# A nanobody against a MarR family protein from Roseomonas

The target is a protein from Roseomonas, or possibly one domain of it, belonging to the MarR family of transcriptional regulators.

Target sequence: MTVENLMVLLKVAQNPDIRQSDLAKDMEMSPSVSSRNIAELSEVKLHGQPGLGFLDSRPDIMDRRHKQLSLTKDGEKFVSRLEAVVD

Starting nanobody: QVQLVESGGGLVQAGGSLRLACIASGRTSDIKEIAWFRQAPGKEREFVAAIRWITDRTYYGESVKGRFTISRDNAKNTVYLQMNRLKPEDTAVYFCAAAGDDSDGSSVDDYYQFWGQGTQVTVSS

In silico complex, binder last:
């Protein structure tokens, strides 16, 4: 897990259902960098390889051009444990 | 494998209320979201409401926002749709649907993997 992965994960934790495009814009990431980080944090990477399983996507039912990101169960647990350590 | 059973449908006068229930069984630990959809004759299936399993975050279709409330009971296996101020336009077959832990966000049909049989709601004028 990279520092960039962690920063993306925490951004999604603070902004549930953030659009993938808005995440990239907010983090000042190119589309390719954004997509790579999201794939690495998801359950399945490109070409079916396993990822970390901390991010989940859902379709924007009102606008199919967009996907929304949120944490999985494992992602929520991971972030909660980080917050406990920092305190 | 997840099974979903809807209940609570029926006939109600305009302005009235109904409460639908979606009872989940099987591998319910694999559920990450439950949603309600509806389909009237001759129309496309329409999103009504959804609730995320862990966070209880809710989502509503524009045509029902402010009138319908989705909730989950403490047992975690039942999701309710409270439908208030019902209109004849709300007449439809209502389906509950579930997204499993392994579903992806590619499309509605790929995301919602499990579907109930549907329950009829009829709102008379």
């Amino acid at each position: 897990m990279t520092v960039e992965n962690l920063m993306v994960l925490l951004k999604v934790a603070q902004n549930p259902d953030i659009r993938q495009s808005d995440l990239a814009k907010d983090m000042e990431m190119s589309p390719s960098v954004s997509s790579r980080n999201i794939a690495e944090l998801s359950e399945v990477k490109l070409h079916g390889q396993p990822g970390l399983g901390f991010l989940d996507s859902r379709p924007d039912i009102m606008d199919r051009r967009h996907k929304q990101l949120s944490l999985t169960k494992d992602g929520e647990k991971f972030v909660s444990r980080l917050e406990a350590v920092v305190d | 494998q997840v099974q979903l059973v809807e209940s609570g449908g029926g006939l109600v006068q305009a302005g009235g209320s109904l409460r639908l229930a979606c009872i989940a069984s099987g591998r319910t630990s694999d559920i990450k979201e439950i949603a309600w959809f509806r389909q009237a004759p001759g129309k496309e299936r329409e999103f009504v409401a959804a609730i995320r399993w862990i966070t209880d975050r809710t989502y509503y279709g524009e045509s029902v926002k402010g009138r319908f409330t989705i909730s989950r009971d403490n047992a975690k296996n039942t999701v309710y749709l409270q439908m208030n101020r019902l209109k004849p336009e709300d007449t439809a077959v209502y389906f509950c649907a579930a997204a499993g832990d392994d579903s992806d966000g590619s499309s509605v049909d790929d995301y919602y993997q499990f579907w109930g049989q549907g329950t009829q709601v009829t709102v008379s004028s």

The site centers on a target strand carrying Asp56, Ser57, Arg58 and Pro59. Around it lie Asp17, Lys67 and Ser70 in other strands, Glu43, Ile61 and Arg64 in loops, and Lys73 and Glu76 in a helix. Numbering is sequential along each chain rather than by an antibody scheme, and residues belong to the nanobody unless assigned to the target.

Nothing here was measured: all structures and binding effects are computational predictions. Each mutant is made from the running best, initially the starting nanobody, and compared with it.

1. Arg52 to Gln, in CDR2, is predicted to be deleterious. The arginine forms a salt bridge with target Asp56 and a hydrogen bond to target Ser70, although it lies near the like charge of target Arg58. The mutant cannot be placed reliably on the target. Glutamine can hydrogen-bond but is uncharged, so the lost ion pair is a likely cause.

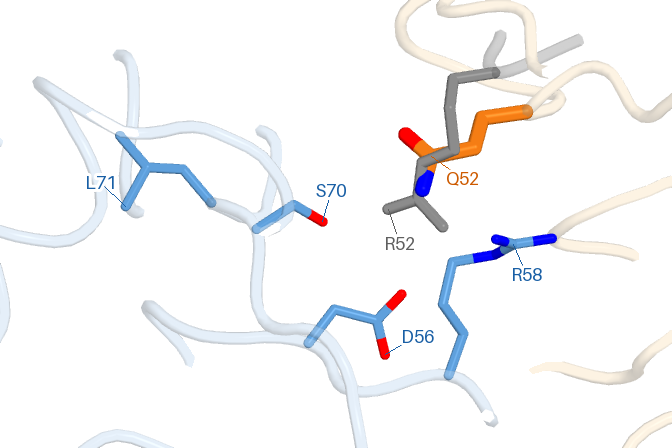
Arg52 to Gln near target Asp56, Arg58 and Ser70, with the old side chain gray, the new one orange and target residues blue, as in all close-ups. In every panel, a dashed line is a polar contact in that particular model; the text goes by what most predictions agree on, which may be fewer bonds.

2. With Arg52 to Lys and Thr55 to Val, both in CDR2, predicted affinity is higher. Lysine keeps the bonds to target Asp56 and Ser70 without the close approach to target Arg58. Threonine only grazes target Glu76, whereas the nonpolar valine packs against both that residue and target Lys73. Reduced repulsion, added packing or both may be responsible. This mutant becomes the running best.

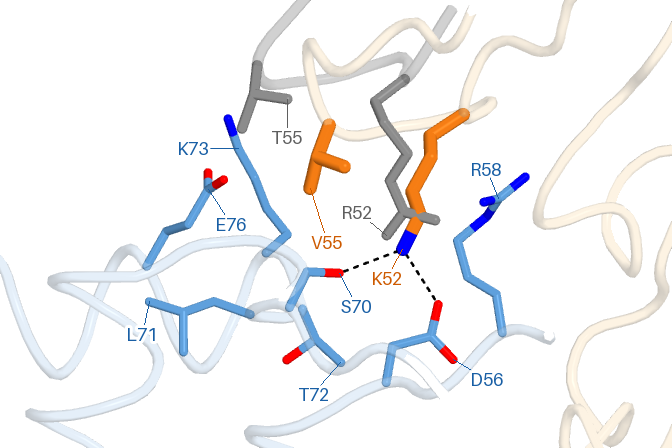
Arg52 to Lys and Thr55 to Val, with target Asp56, Arg58, Ser70, Lys73 and Glu76.

3. Lys32 to Arg in CDR1 with Tyr112 to Leu in CDR3 scores far below the running best. Lys32 packs against target Asp56 and pairs with its charge, while Tyr112 hydrogen-bonds to target Arg58. Arginine keeps the charge in a different shape, and leucine has no hydroxyl. With no dependable model of the complex, the loss cannot be assigned to either.

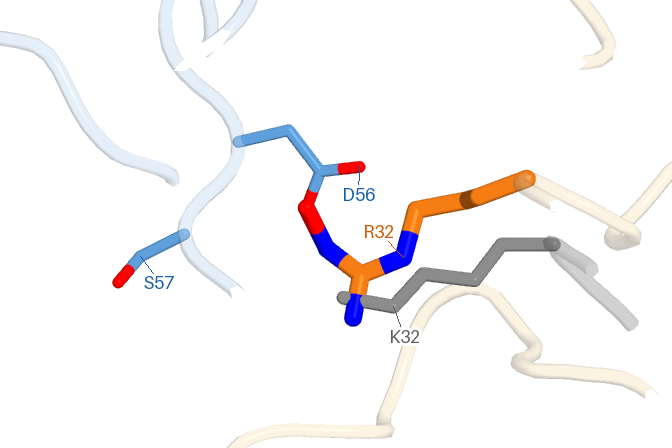
Lys32 to Arg beside target Asp56 and Ser57.

4. The predicted effect of Lys52 to Arg, Ile54 to Arg in CDR2 and Asp101 to Leu in CDR3 is negative. Position 52 retains its bonds to target Asp56 and Ser70, and position 101 still only brushes target Glu43. At 54, packing against target Lys73 gives way to a backbone hydrogen bond with it. Losing that packing while bringing a positive charge near a lysine may contribute.

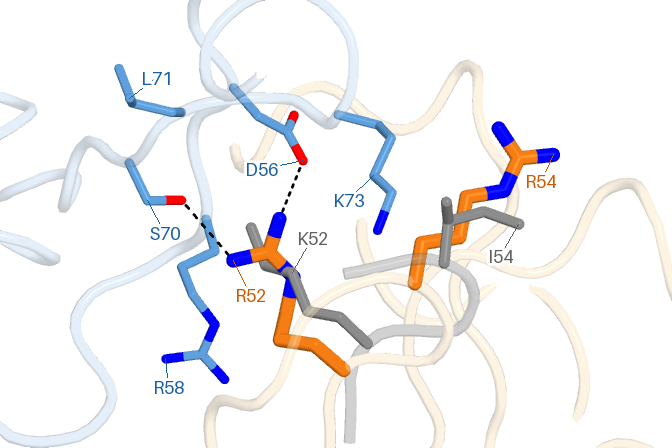
Lys52 to Arg and Ile54 to Arg, with target Asp56, Arg58, Ser70 and Lys73.

5. For Gly105 to Leu with Tyr111 to Leu, both in CDR3, predicted affinity is much lower. The glycine lightly touches target Ser57, Arg58, Pro59 and Lys67, and the tyrosine rests against target Arg58 and Pro59. The mutant's binding mode is uncertain. Leucine may be a poor substitute for a flat ring on arginine and proline, though the added bulk at 105 is not tested separately.

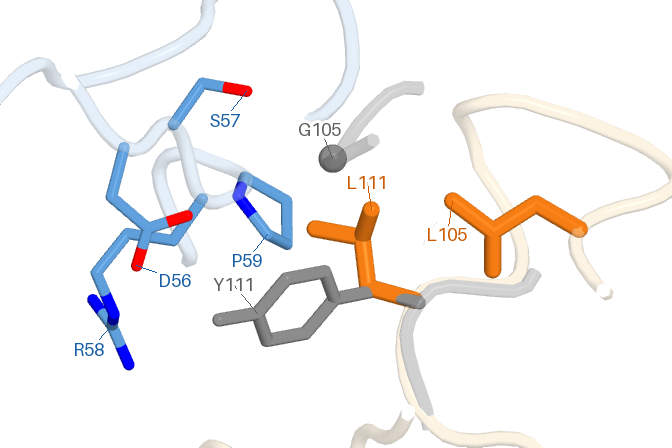
Tyr111 to Leu and Gly105 to Leu, laid onto the earlier design's pose beside target Asp56 to Pro59.

6. Ile54 to Leu scores above the running best and takes its place. Both isomers pack against target Lys73, so the contacts do not explain the gain. Leucine's different branching may suit the lysine's hydrocarbon chain or the CDR2 backbone.

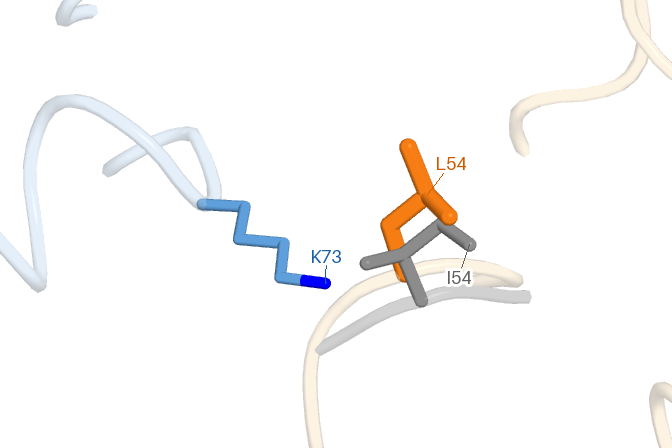
Ile54 to Leu beside target Lys73.

7. Leu54 to Phe together with Tyr59 to Phe, also in CDR2, is predicted to be deleterious. Phe54 still packs against target Lys73. Phe59 keeps the packing on target Asp17 and Arg58 but, lacking a hydroxyl, loses the hydrogen bond to the aspartate. Neighbors shift too: Lys52 trades its salt bridge with target Asp56 for one with target Asp17, Arg57 packs against the latter, and Val55 loses its packing on the target helix. Either replacement could drive this rearrangement.

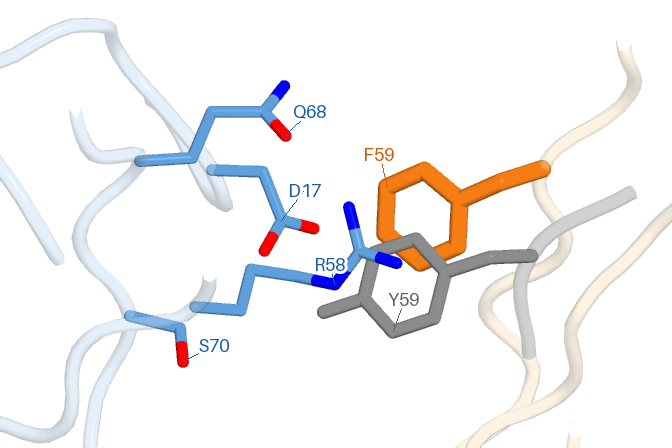
Tyr59 to Phe among target Asp17, Arg58, Gln68 and Ser70.

8. Lys52 to Gly, Tyr59 to Val and Ser106 to Asn in CDR3 have a strongly negative predicted effect, and no reliable complex emerges. Ser106 has only slight contact with target Lys67. The other two replacements seem likelier causes, since they remove the groups that bond to target Asp56, Ser70 and Asp17, along with the ring lying against target Arg58.

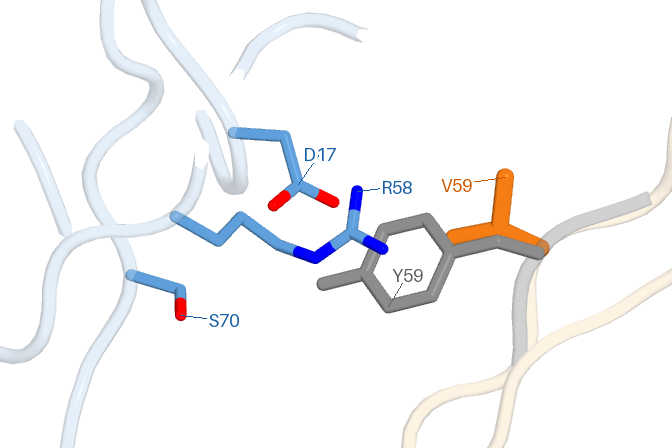
Tyr59 to Val, laid onto the earlier design's pose near target Asp17, Arg58 and Ser70.

9. The mutant with Arg57 to Tyr in CDR2 and Val108 to Ala in CDR3 scores far below the running best. Arg57 forms a salt bridge with target Asp17, and Val108 packs against target Pro59. Tyrosine lacks the charge and alanine offers less nonpolar surface. Either may matter, but the mutant's position is too uncertain to tell.

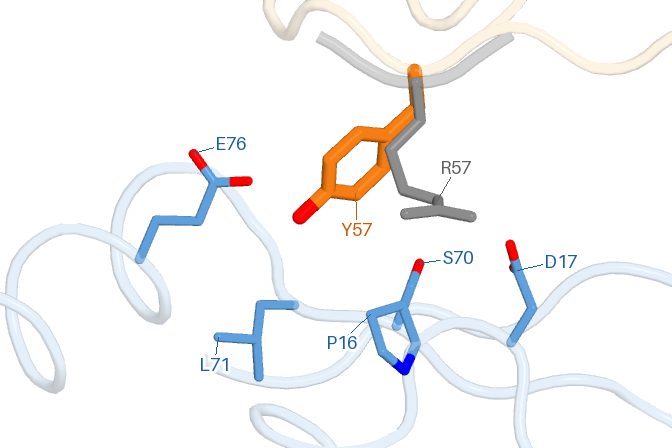
Arg57 to Tyr, laid onto the earlier design's pose near target Pro16, Asp17, Ser70 and Glu76.

10. Val55 to Leu, with Asp104 to Trp and Tyr111 to Trp in CDR3, is predicted to be strongly deleterious. The original residues provide, respectively, packing on target Lys73 and Glu76, backbone hydrogen bonds with target Ser57 and Lys67, and packing on target Arg58 and Pro59. All three side chains grow, so crowding is plausible, although no trustworthy placement is available to show it.

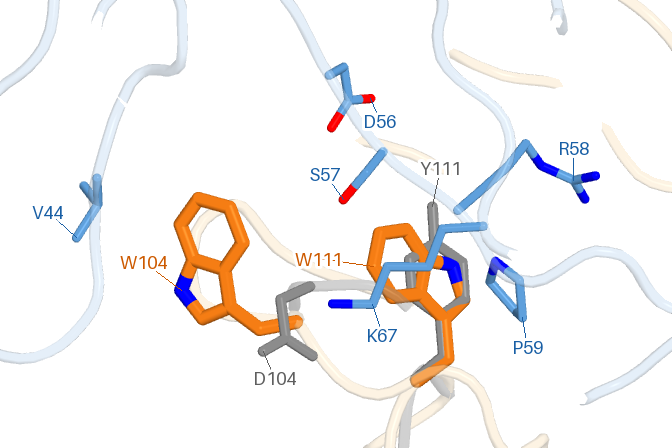
Asp104 to Trp and Tyr111 to Trp, laid onto the earlier design's pose near target Ser57, Arg58, Pro59 and Lys67.

11. Ser103 to Asn, in CDR3, is predicted to be neutral and is not kept. Both small polar residues merely skim target Ser57, consistent with a position at the edge of the interface.

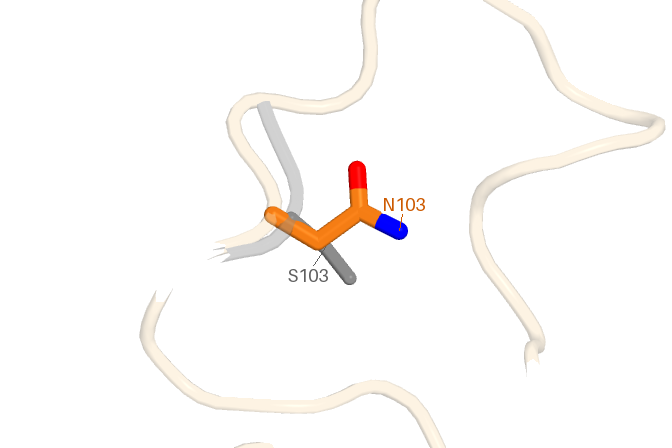
Ser103 to Asn, with no target residue close enough to be drawn.

12. Gly105 to Leu with Tyr112 to Phe scores about level with the running best, which stays unchanged. Leu105 packs against target Ser57, Arg58 and Lys67. Phe112 loses the hydrogen bond to target Arg58 and rests on target Ile61. Val108 gains packing on target Ile61 and Arg64, while Asp104 loses its backbone hydrogen bonds. New packing may offset the lost bonds. Since leucine can fit at 105, suspicion in mutant 5 shifts toward position 111.

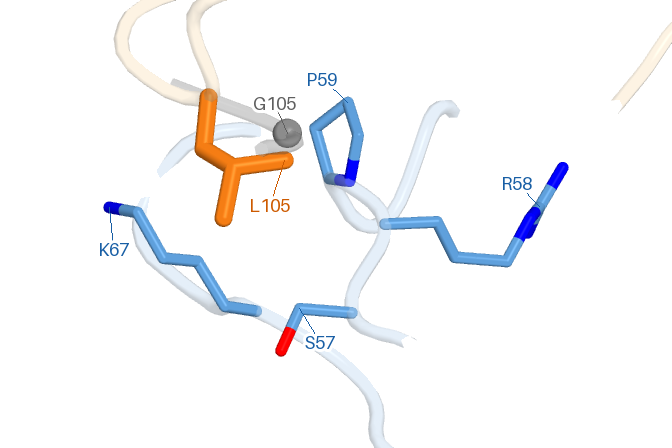
Gly105 to Leu beside target Ser57, Arg58, Pro59 and Lys67.

13. With Glu33 to Lys in CDR1, Asp104 to Glu and Gly105 to Trp, predicted affinity is far lower, and the complex cannot be modelled with confidence. Glu33 forms a salt bridge with target Arg58, so reversing its charge probably turns attraction into repulsion. The larger side chains at 104 and 105 may also disturb CDR3 where it runs past target Ser57 and Lys67.

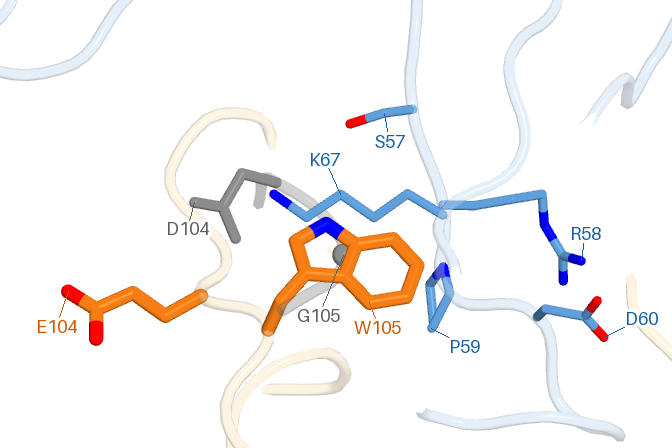
Gly105 to Trp and Asp104 to Glu, laid onto the earlier design's pose near target Ser57 to Asp60 and Lys67.

14. The predicted effect of Tyr59 to Arg with Ser107 to Glu in CDR3 is strongly negative. Ser107 only grazes target Pro59, whereas Tyr59 engages target Asp17 and Arg58. An arginine could in principle pair with the aspartate, but would replace the ring with a positive charge beside the target's arginine. This remains conjecture, as the mutant has no well-defined binding mode.

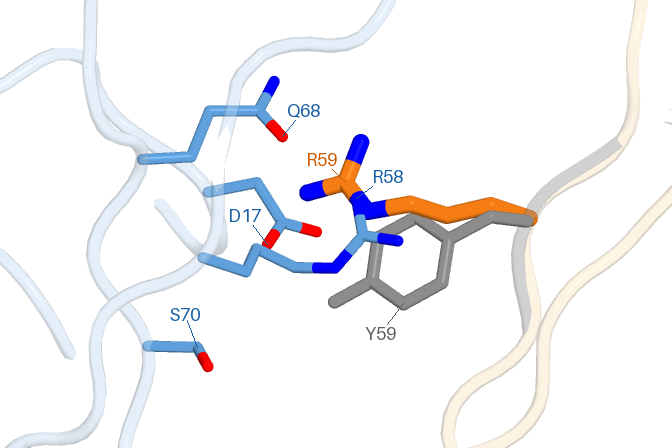
Tyr59 to Arg, laid onto the earlier design's pose among target Asp17, Arg58, Gln68 and Ser70.

15. Asp101 to Lys, Gly105 to Ser and Asp109 to Glu, all in CDR3, are together predicted to be beneficial. Neither aspartate has a steady contact with the target. The longer Glu109 reaches target Arg64 in a salt bridge, and Lys101 brushes target Glu43. Ser105 hydrogen-bonds to target Ser57 and packs against it and target Arg58. These gains appear to outweigh the loss of Asp104's backbone hydrogen bonds, though their individual shares are unknown. All three replacements enter the running best.

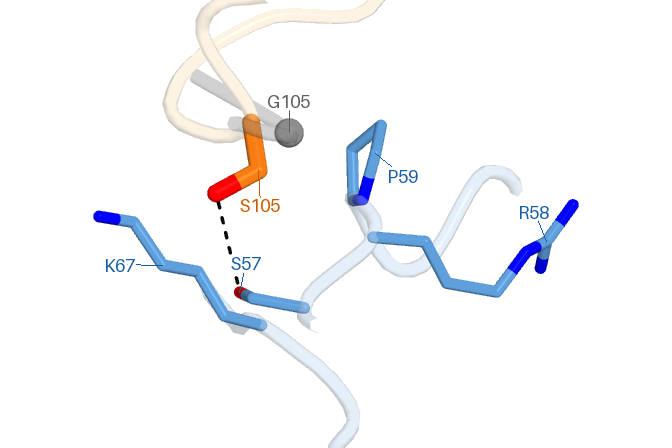
Gly105 to Ser beside target Ser57, Arg58, Pro59 and Lys67.

16. Tyr111 to Asp scores far below the running best. The ring's packing on target Arg58 and Pro59 is removed, and the mutant cannot be positioned reliably, despite a charge that complements arginine. Leucine and tryptophan here also appear in much lower-scoring mutants, suggesting a need for a ring of about tyrosine's size.

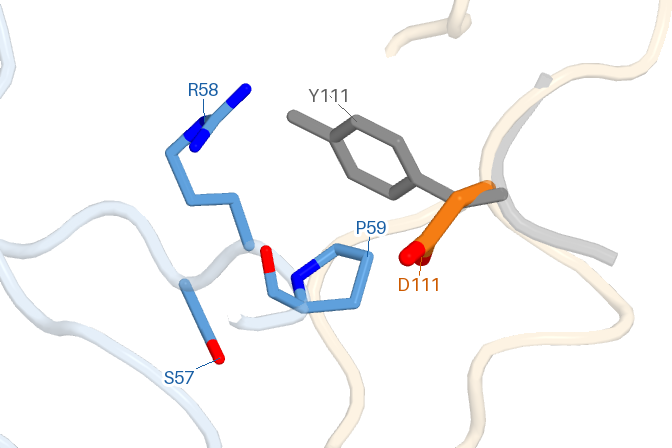
Tyr111 to Asp, laid onto the earlier design's pose beside target Ser57, Arg58 and Pro59.

17. For Tyr59 to Phe with Lys101 to His, predicted affinity is much lower. His101 packs against and hydrogen-bonds to target Glu43, which lysine only brushes. Phe59 again keeps its packing but loses the hydrogen bond to target Asp17. The parallel with mutant 7 points to the hydroxyl, although it is never removed alone and the contacts do not account for the size of the drop.

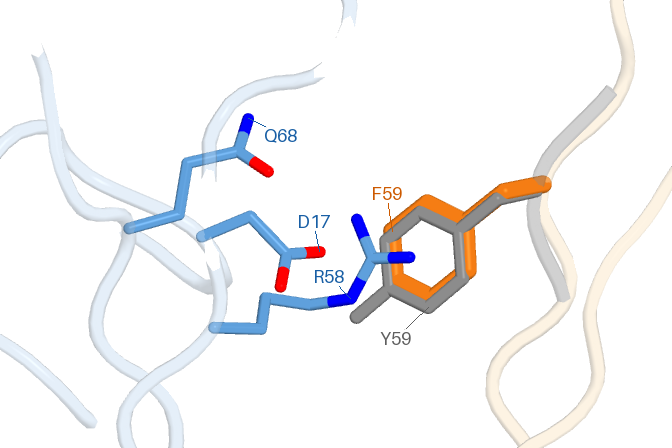
Tyr59 to Phe near target Asp17, Arg58 and Gln68.

The best design overall is mutant 15, carrying Arg52 to Lys, Ile54 to Leu, Thr55 to Val, Asp101 to Lys, Gly105 to Ser and Asp109 to Glu. It scores far above the starting nanobody, and its interface is predicted with moderate confidence.

Final nanobody: QVQLVESGGGLVQAGGSLRLACIASGRTSDIKEIAWFRQAPGKEREFVAAIKWLVDRTYYGESVKGRFTISRDNAKNTVYLQMNRLKPEDTAVYFCAAAGKDSDSSSVEDYYQFWGQGTQVTVSS

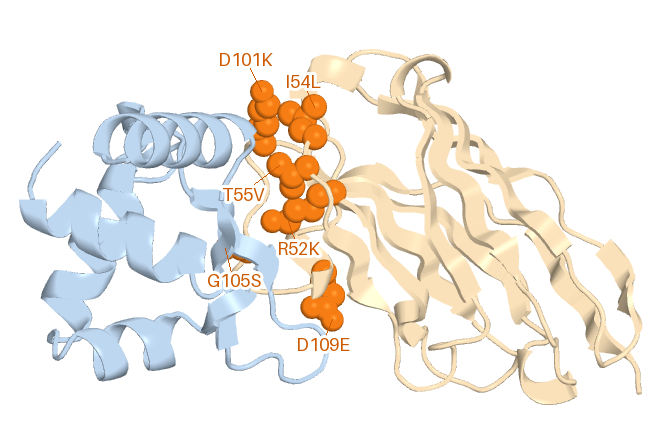
The final complex, with the target pale blue, the nanobody pale orange and side chains that differ from the start as orange spheres.

The predictions favor a binder that matches this site's alternating charges. Lys32 and Lys52 pair with target Asp56, Arg57 with target Asp17, Glu33 with target Arg58, and Glu109 with target Arg64. Tyrosine is preferred at 111, against target Arg58 and Pro59, and at 59, where its ring meets target Arg58 and its hydroxyl target Asp17. Ser105 and Tyr112 add hydrogen bonds to target Ser57 and Arg58, though a nonpolar pair there scores about as well as glycine and tyrosine. Modest aliphatic side chains suit 54 and 55 beside the target helix, while Val108 and framework Phe47 cover the target's Pro59 and Ile61 patch.

The clearest things to avoid, by these predictions, are losing the positive charge at 52 and losing the ring at 111. Mutants with several replacements also caution against altering Tyr59, reversing the charge at 33, removing it at 57, or introducing tryptophan where CDR3 meets the target strand.